# An antibody Fv against a helical face of the HGH1 homolog

A lysine stands out on a largely hydrophobic helical face of the protein HGH1 homolog from *Rhagoletis pomonella*, offering a binder both a charged tip and a nonpolar stem.

Target sequence: MANAETSEDAHTATIKELITFMHPTQRLDLKAVALTHVLSLTGSEEGKKAILTLDDVLVALFNLTNDDNHTVAKDAILSLINLSAEGEGAIRVYETAKSLIPVRRYFYIFA

Starting Fv: VH: QVQLQESGPGLVKPSETLSLTCTVSGFSISSYGLSWIRQPPGKGLEWIGYILLPGITMFHSPLKSRVTISVDTSKNQFSLKLSSVTAADTAVYYCAKGTYVKIGGIPITIVFDYWGQGTLVTVSS VL: DIQMTQSPSSLSASVGDRVTITCRASENINNELAWYQQKQGKAPKLLLYAADKLADGVPSRFSGSGSGTDYTLTISSLQPEDFATYFCQHINIIQQTFGQGTKLEIK

The two are predicted to dock like this:
Amino acid sequence: MANAETSEDAHTATIKELITFMHPTQRLDLKAVALTHVLSLTGSEEGKKAILTLDDVLVALFNLTNDDNHTVAKDAILSLINLSAEGEGAIRVYETAKSLIPVRRYFYIFA
Amino acid sequence: QVQLQESGPGLVKPSETLSLTCTVSGFSISSYGLSWIRQPPGKGLEWIGYILLPGITMFHSPLKSRVTISVDTSKNQFSLKLSSVTAADTAVYYCAKGTYVKIGGIPITIVFDYWGQGTLVTVSS
Amino acid sequence: DIQMTQSPSSLSASVGDRVTITCRASENINNELAWYQQKQGKAPKLLLYAADKLADGVPSRFSGSGSGTDYTLTISSLQPEDFATYFCQHINIIQQTFGQGTKLEIK
Repeated sequence: MANAETSEDAHTATIKELITFMHPTQRLDLKAVALTHVLSLTGSEEGKKAILTLDDVLVALFNLTNDDNHTVAKDAILSLINLSAEGEGAIRVYETAKSLIPVRRYFYIFA
Repeated sequence: QVQLQESGPGLVKPSETLSLTCTVSGFSISSYGLSWIRQPPGKGLEWIGYILLPGITMFHSPLKSRVTISVDTSKNQFSLKLSSVTAADTAVYYCAKGTYVKIGGIPITIVFDYWGQGTLVTVSS
Repeated sequence: DIQMTQSPSSLSASVGDRVTITCRASENINNELAWYQQKQGKAPKLLLYAADKLADGVPSRFSGSGSGTDYTLTISSLQPEDFATYFCQHINIIQQTFGQGTKLEIK
């Protein structure tokens, strides 16, 4: 019997569930647990690959880098750093960042 | 052989914008982790801010409204703009490159182990 | 914001002495602390990080200890080249705060 929990498909199912907790207005305890789990997934090649197939996770991480709770913001930033360490991840993180910075948007202005 | 070098005007008039450039070599600037730190004459160090990734910039709270940090990868440069300067902004300005502190292959923070020589900027009429 | 307070602000010591410098954080910083050495007219140089980890190329006479809010830099046998100002720094990825510095003068 194959262990689906270690496959890319198992990670993808888990990540899709975690995304539902990764909104800026979500309960702190749910955001914190989700970010802890996402950060842990960035520690393996399988976990990174699963995250990188889902644009929604990268957008959610970027949105949480400015969270009022410093632990959530820290974990979001550290997850993006880990994801951007190698070629495909670096490209995907850069492209996601570029898509979120329109001409009229300034991160420091809205903090 | 990591190297960083600050450049820019040494004298800036009050109410104007202080503008500095840091030119880097010996590493890919696309790795980011780049900081500005300043030191008023005879005083301690003050972190200004850093850029950790595209779109991820952190600033020292009291300076946040006046600071812009940007990167030009084609020129291997990153820049500081500090608007509306006063005499209190007179300092030696350093640029620095960080290395991530990791536990189990996961970064937990950043430290600055490569620094430029620093450049004195005086704010005076 | 977390404040970092160093003591003493200055001290004098002789070559061969054991020197300690302290850094106190306004709240628990969980070993997110670095130490820097700055010689007059030069940029700071990283000595230690994560409270007790020696940076590359730093002599073993430098060591760090502490936890929670209280941290110490020790130089076990002072050398002439150790004349400098020493800074601690809170090194959280969100916040960076330096102590005010400790000037070490060699007698």

All structures and binding effects described here are computed, and none has been measured. Binder residues carry a VH or VL prefix and are numbered sequentially along each chain.

At the start, that lysine, target K74, forms a salt bridge with VL E32 and meets VL I93 and I94. CDR-H2 covers target F62, T65, I77, L80, I81 and Y94, while CDR-H3 reaches target L39, G43, L78, I81 and N82. Each variant is made from the best design so far, the incumbent, and compared with it.

## The light-chain contacts and neighboring heavy loops

What does VH Y100L + VL I94E do? Predicted binding is much weaker. In CDR-H3, leucine keeps the tyrosine's contact with target I81 and adds N82. In CDR-L3, glutamate only grazes target H70, where isoleucine covered H70, A73 and K74, and the pose moves. Lost nonpolar cover is a plausible cost, though neither replacement is isolated.

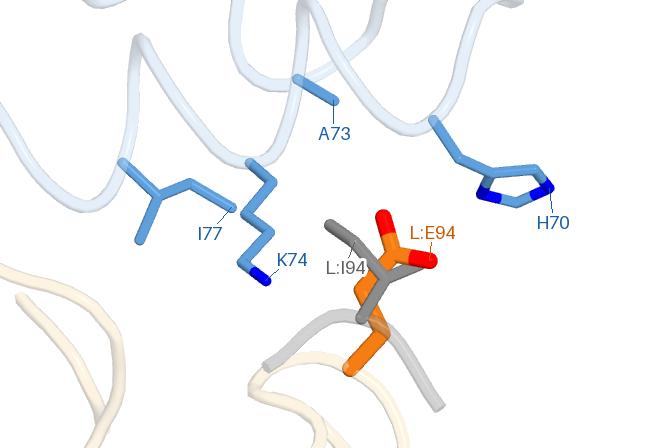
VL I94E beside target H70, A73, K74 and I77, with the old side chain gray, the new one orange and target residues blue. In every panel, a dashed line is a polar contact in that particular model; the discussion ignores those that don't recur across predictions.

How does VH M58W + VL E32Y fare? It is a far poorer predicted binder. The CDR-H2 tryptophan adds target A73 to methionine's contact with I77, but the CDR-L1 tyrosine gives up the salt bridge to target K74 and finds no stable partner. The Fv shifts, bringing VH framework against target F107. Either lost charge pairing or added bulk could be responsible.

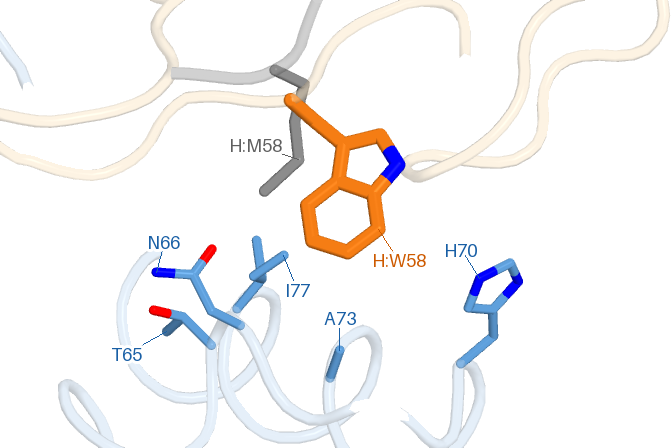
VH M58W near target T65, N66, H70, A73 and I77.

What follows from VH P54S in CDR-H2? It is predicted to be strongly deleterious. Proline rests against target Y94, whereas the serine variant cannot be placed reliably. The ring probably supplies both a nonpolar surface and a backbone restraint that serine lacks.

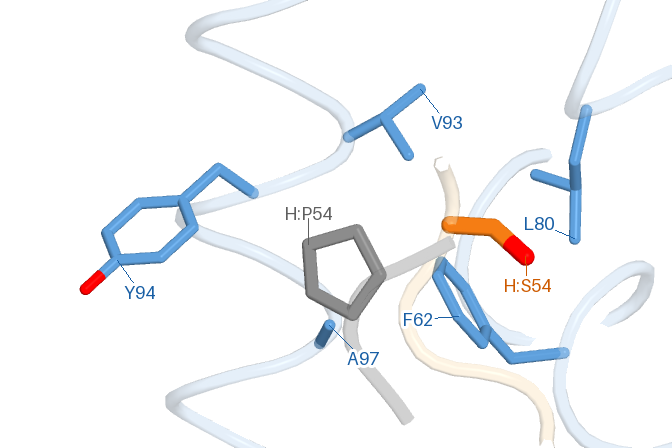
VH P54S, laid onto the earlier design's pose, with target F62, L80, V93, Y94 and A97.

How does VH I56V + VL I93F compare? Predicted binding is weaker. The CDR-L3 phenylalanine keeps target K74 and L78 and gains I81, but the shorter CDR-H2 valine loses target T65, and VH M58 leaves target I77. Thinner CDR-H2 packing may outweigh the ring's longer reach.

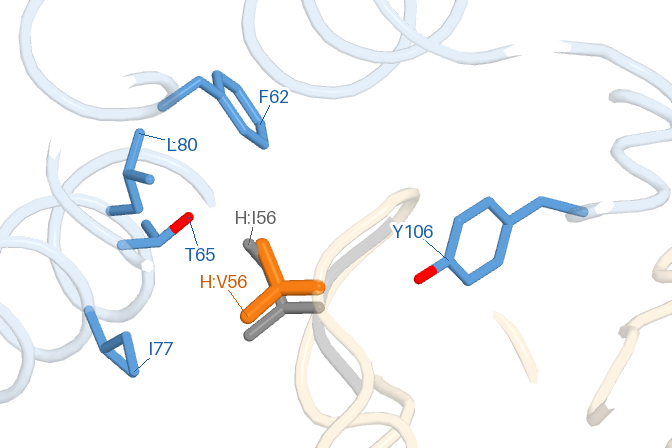
VH I56V among target F62, T65, I77 and L80.

Does VH I108W in CDR-H3 make a difference? It is predicted to be about neutral, so the incumbent stays. Isoleucine and tryptophan both merely brush target K74 and L78, suggesting that the extra bulk finds little to bury against.

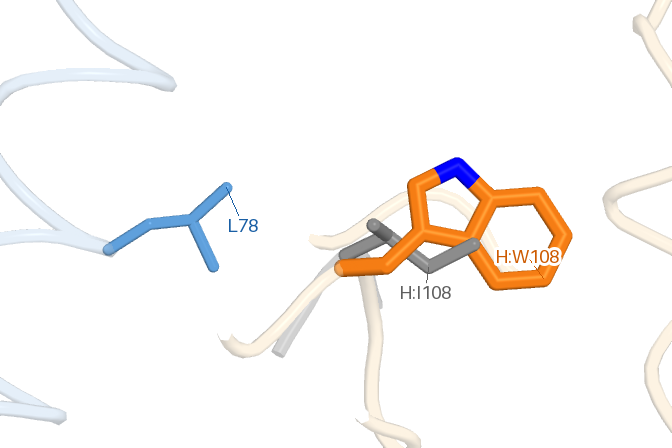
VH I108W next to target L78.

And VH I56V + VL I93W? This is a poorer predicted binder. Like phenylalanine, tryptophan extends to target I81. The pose changes, valine this time loses target F62, and VH I106 leaves target G43. The shared valine is a suspect in both variants, but so is an aromatic ring at VL 93.

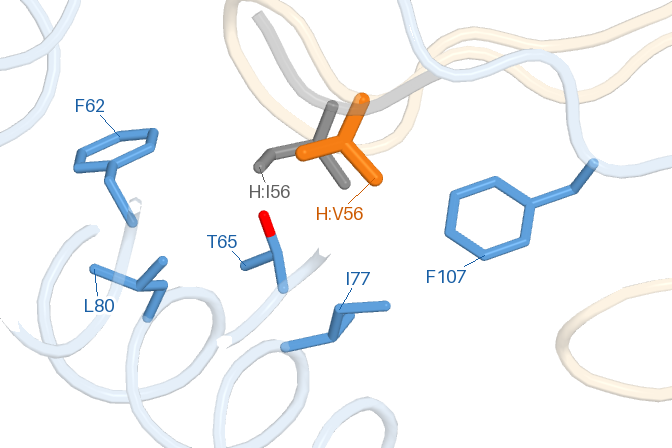
VH I56V with target F62, T65, I77, L80 and F107.

## Around target I81 and along its helix

What happens with VH L53S in CDR-H2? Predicted binding weakens. Leucine's nonpolar contacts with target L80 and I81 give way to a hydrogen bond with target S84. VH I56 also loses target F62 and T65, while VH framework meets the target's C-terminal end. A hydrogen bond that competes with water seems a poor trade for burying leucine.

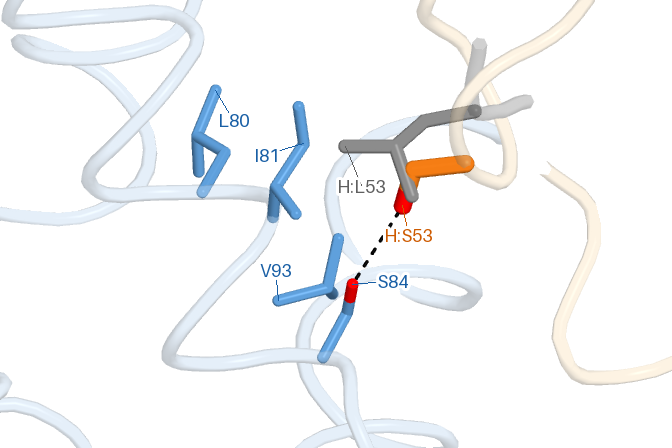
VH L53S facing target L80, I81, S84 and V93.

What comes of VH Y100W + VH I108Y, both in CDR-H3? The pair is predicted to be highly deleterious. Tryptophan still meets target I81, and tyrosine skims target K74 and L78 as isoleucine did. The pose moves, but the contacts do not explain so large a loss.

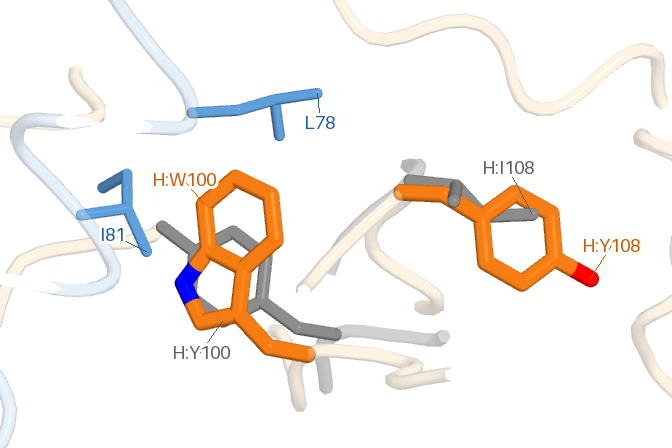
VH Y100W + VH I108Y beside target L78 and I81.

Does VL I94L in CDR-L3 matter? Predicted binding is stronger, and this variant becomes the incumbent. Leucine retains target H70 and K74 but lets go of A73, while VH K102 gains a hydrogen bond to target N82. Moving the side chain's branch point preserves its hydrophobicity and may let the loops settle more comfortably.

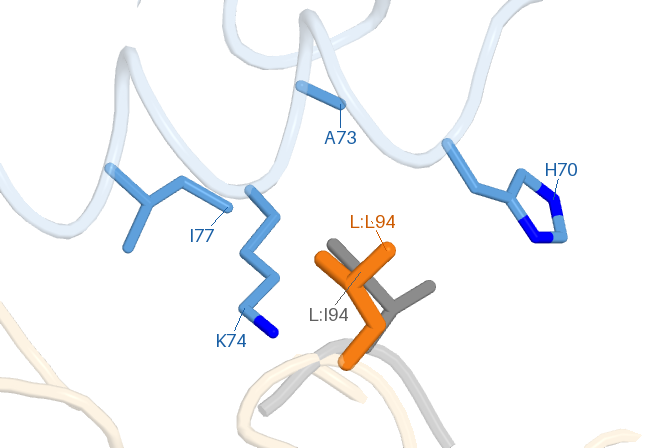
VL I94L alongside target H70, A73, K74 and I77.

What does VH P54L + VH I56Q do in CDR-H2? It makes a much poorer predicted binder. No dependable pose emerges to compare with the old contacts, proline against target Y94 and isoleucine in the patch around target I77. Freeing the backbone, adding a polar amide to that patch, or both could be at fault.

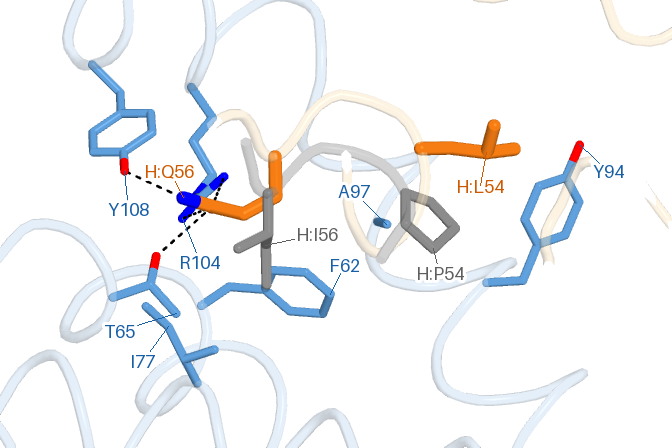
VH P54L + VH I56Q with target F62, T65, I77, Y94 and A97.

How about VH M58L + VH P107F? The pair is predicted to be beneficial and joins VL I94L in the incumbent. Leucine preserves the CDR-H2 contact with target I77. In CDR-H3, proline lay against target L78 and N82; in a shifted pose, phenylalanine covers target I81 and N82 and hydrogen-bonds to N82 through its backbone. VH K102 and G105 lose their own bonds to that asparagine. The broader ring may bury more surface, but the credit belongs to the pair.

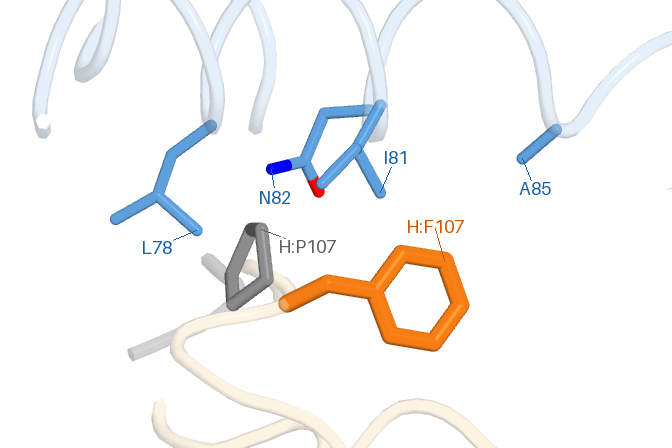
VH P107F near target L78, I81, N82 and A85.

## The heavy loops and the edges of the site

What is the effect of VH P54M? Predicted binding is far weaker. Proline's seat against target Y94 gives way to a complex with no trustworthy placement. Since methionine is also nonpolar, the results at this position point to proline's compact shape or rigidity as the useful feature.

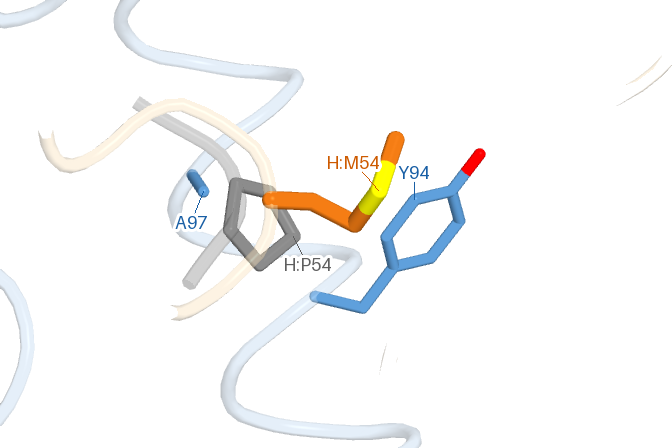
VH P54M beside target Y94 and A97.

Where does VH Y32R + VH L52P lead? It gives a much poorer predicted binder. The CDR-H1 arginine hydrogen-bonds to target S84, where tyrosine had no consistent partner. The CDR-H2 proline keeps only a faint touch on target I81, dropping leucine's brush with I77. As the pose moves, VH F107 loses its hold on target I81 and N82, which may cost more than the new bond returns.

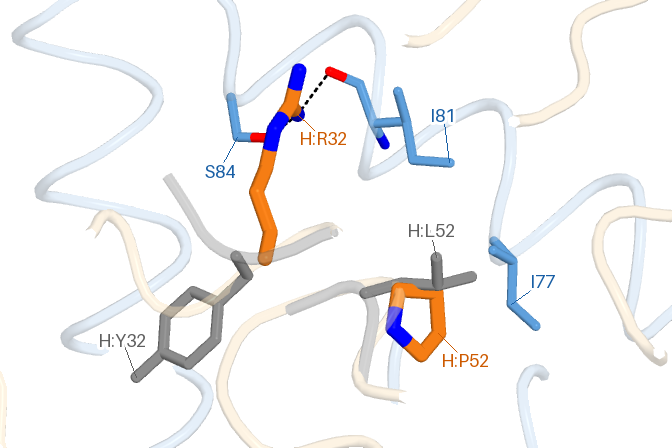
VH Y32R + VH L52P around target I77, I81 and S84.

How does VH I108K in CDR-H3 turn out? It is predicted to be deleterious. Either side chain only skims target L78, but the Fv repositions: VH K102 gains a salt bridge with target E86, while VL E32 and I93 both leave target K74. As tryptophan was tolerated here earlier, charge seems a likelier cause than size.

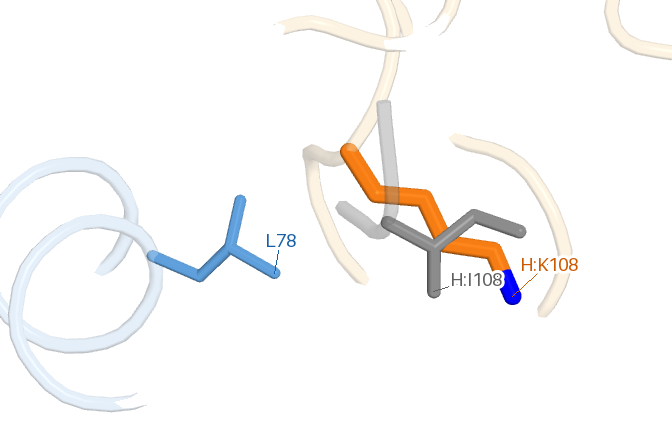
VH I108K close to target L78.

What about VH I106T + VH F107L in the same loop? Predicted binding falls sharply. Threonine keeps target L39 but loses G43. Leucine gives up the packing on target I81 and N82, along with the backbone hydrogen bond, and only grazes target K74 and L78 in an altered pose. Both replacements remove nonpolar surface, which may loosen the loop's grip.

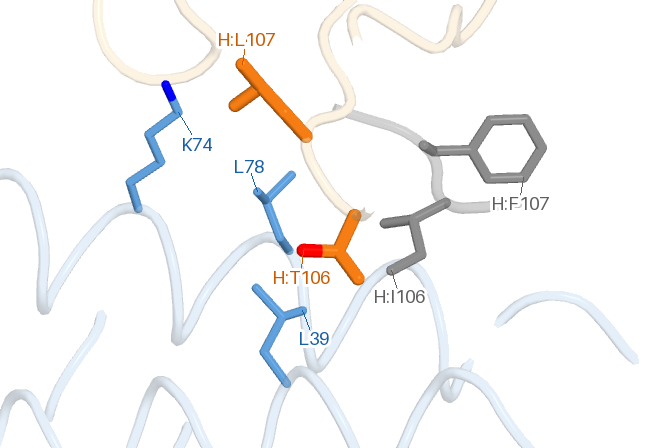
VH I106T + VH F107L with target L39, K74 and L78, the old binder laid onto the new pose.

What does VH I56F bring to CDR-H2? It is predicted to be severely deleterious. Isoleucine now contacts target F62 and I77; phenylalanine keeps I77 but trades F62 for target T65, R104 and F107. The ring may fit poorly where isoleucine sat, and reaching further evidently does not compensate.

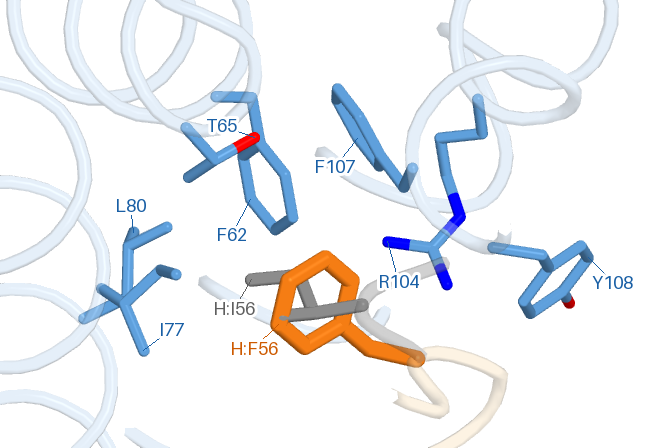
VH I56F among target F62, T65, I77, R104 and F107.

How does VH L53F + VH I106T perform? Predicted binding is much weaker. The CDR-H2 phenylalanine adds target S84 and V93 to L80 and I81, while the CDR-H3 threonine leaves target L39 and G43 for N82. The pose shifts and VH I56 loses target I77. Crowding by the ring or the loss of a hydrophobic anchor could each account for this.

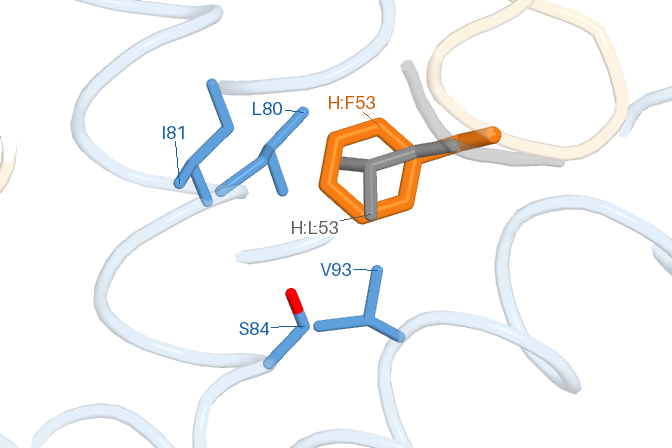
VH L53F against target L80, I81, S84 and V93.

## The whole interface

The best design carries VH M58L + VH P107F + VL I94L. It is a better predicted binder than the start, with an interface modelled at moderate confidence.

Final Fv: VH: QVQLQESGPGLVKPSETLSLTCTVSGFSISSYGLSWIRQPPGKGLEWIGYILLPGITLFHSPLKSRVTISVDTSKNQFSLKLSSVTAADTAVYYCAKGTYVKIGGIFITIVFDYWGQGTLVTVSS VL: DIQMTQSPSSLSASVGDRVTITCRASENINNELAWYQQKQGKAPKLLLYAADKLADGVPSRFSGSGSGTDYTLTISSLQPEDFATYFCQHINILQQTFGQGTKLEIK

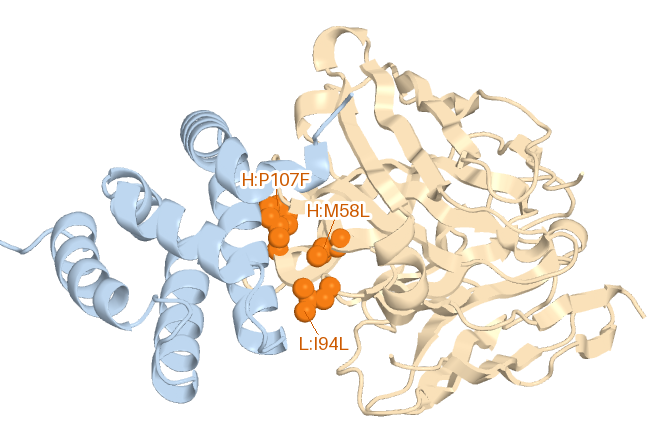
The final complex, with the target pale blue, the binder pale orange and side chains that differ from the start as orange spheres.

The predictions favor closely fitted hydrophobic side chains. In CDR-H2, that means VH L53 on target L80 and I81, a rigid VH P54 on target Y94, VH I56 on target F62 and I77, and VH L58 on target I77. In CDR-H3, they favor VH Y100 on target I81, VH I106 on target L39 and G43, and VH F107 on target I81 and N82, although the gain from that phenylalanine is seen only together with VH L58. Around target K74, they favor an acidic VL E32 for the charge and aliphatic VL I93 and L94 for the stem.

Single replacements argue against giving up proline at VH 54, or placing serine at VH 53, phenylalanine at VH 56 or lysine at VH 108. Paired replacements cast less certain doubt on polar residues at VL 94 and VH 106, and on larger rings at VH 53, VH 58, VH 100 and VL 93. Throughout, the predictions favor preserving the existing fit over simply touching more of the target.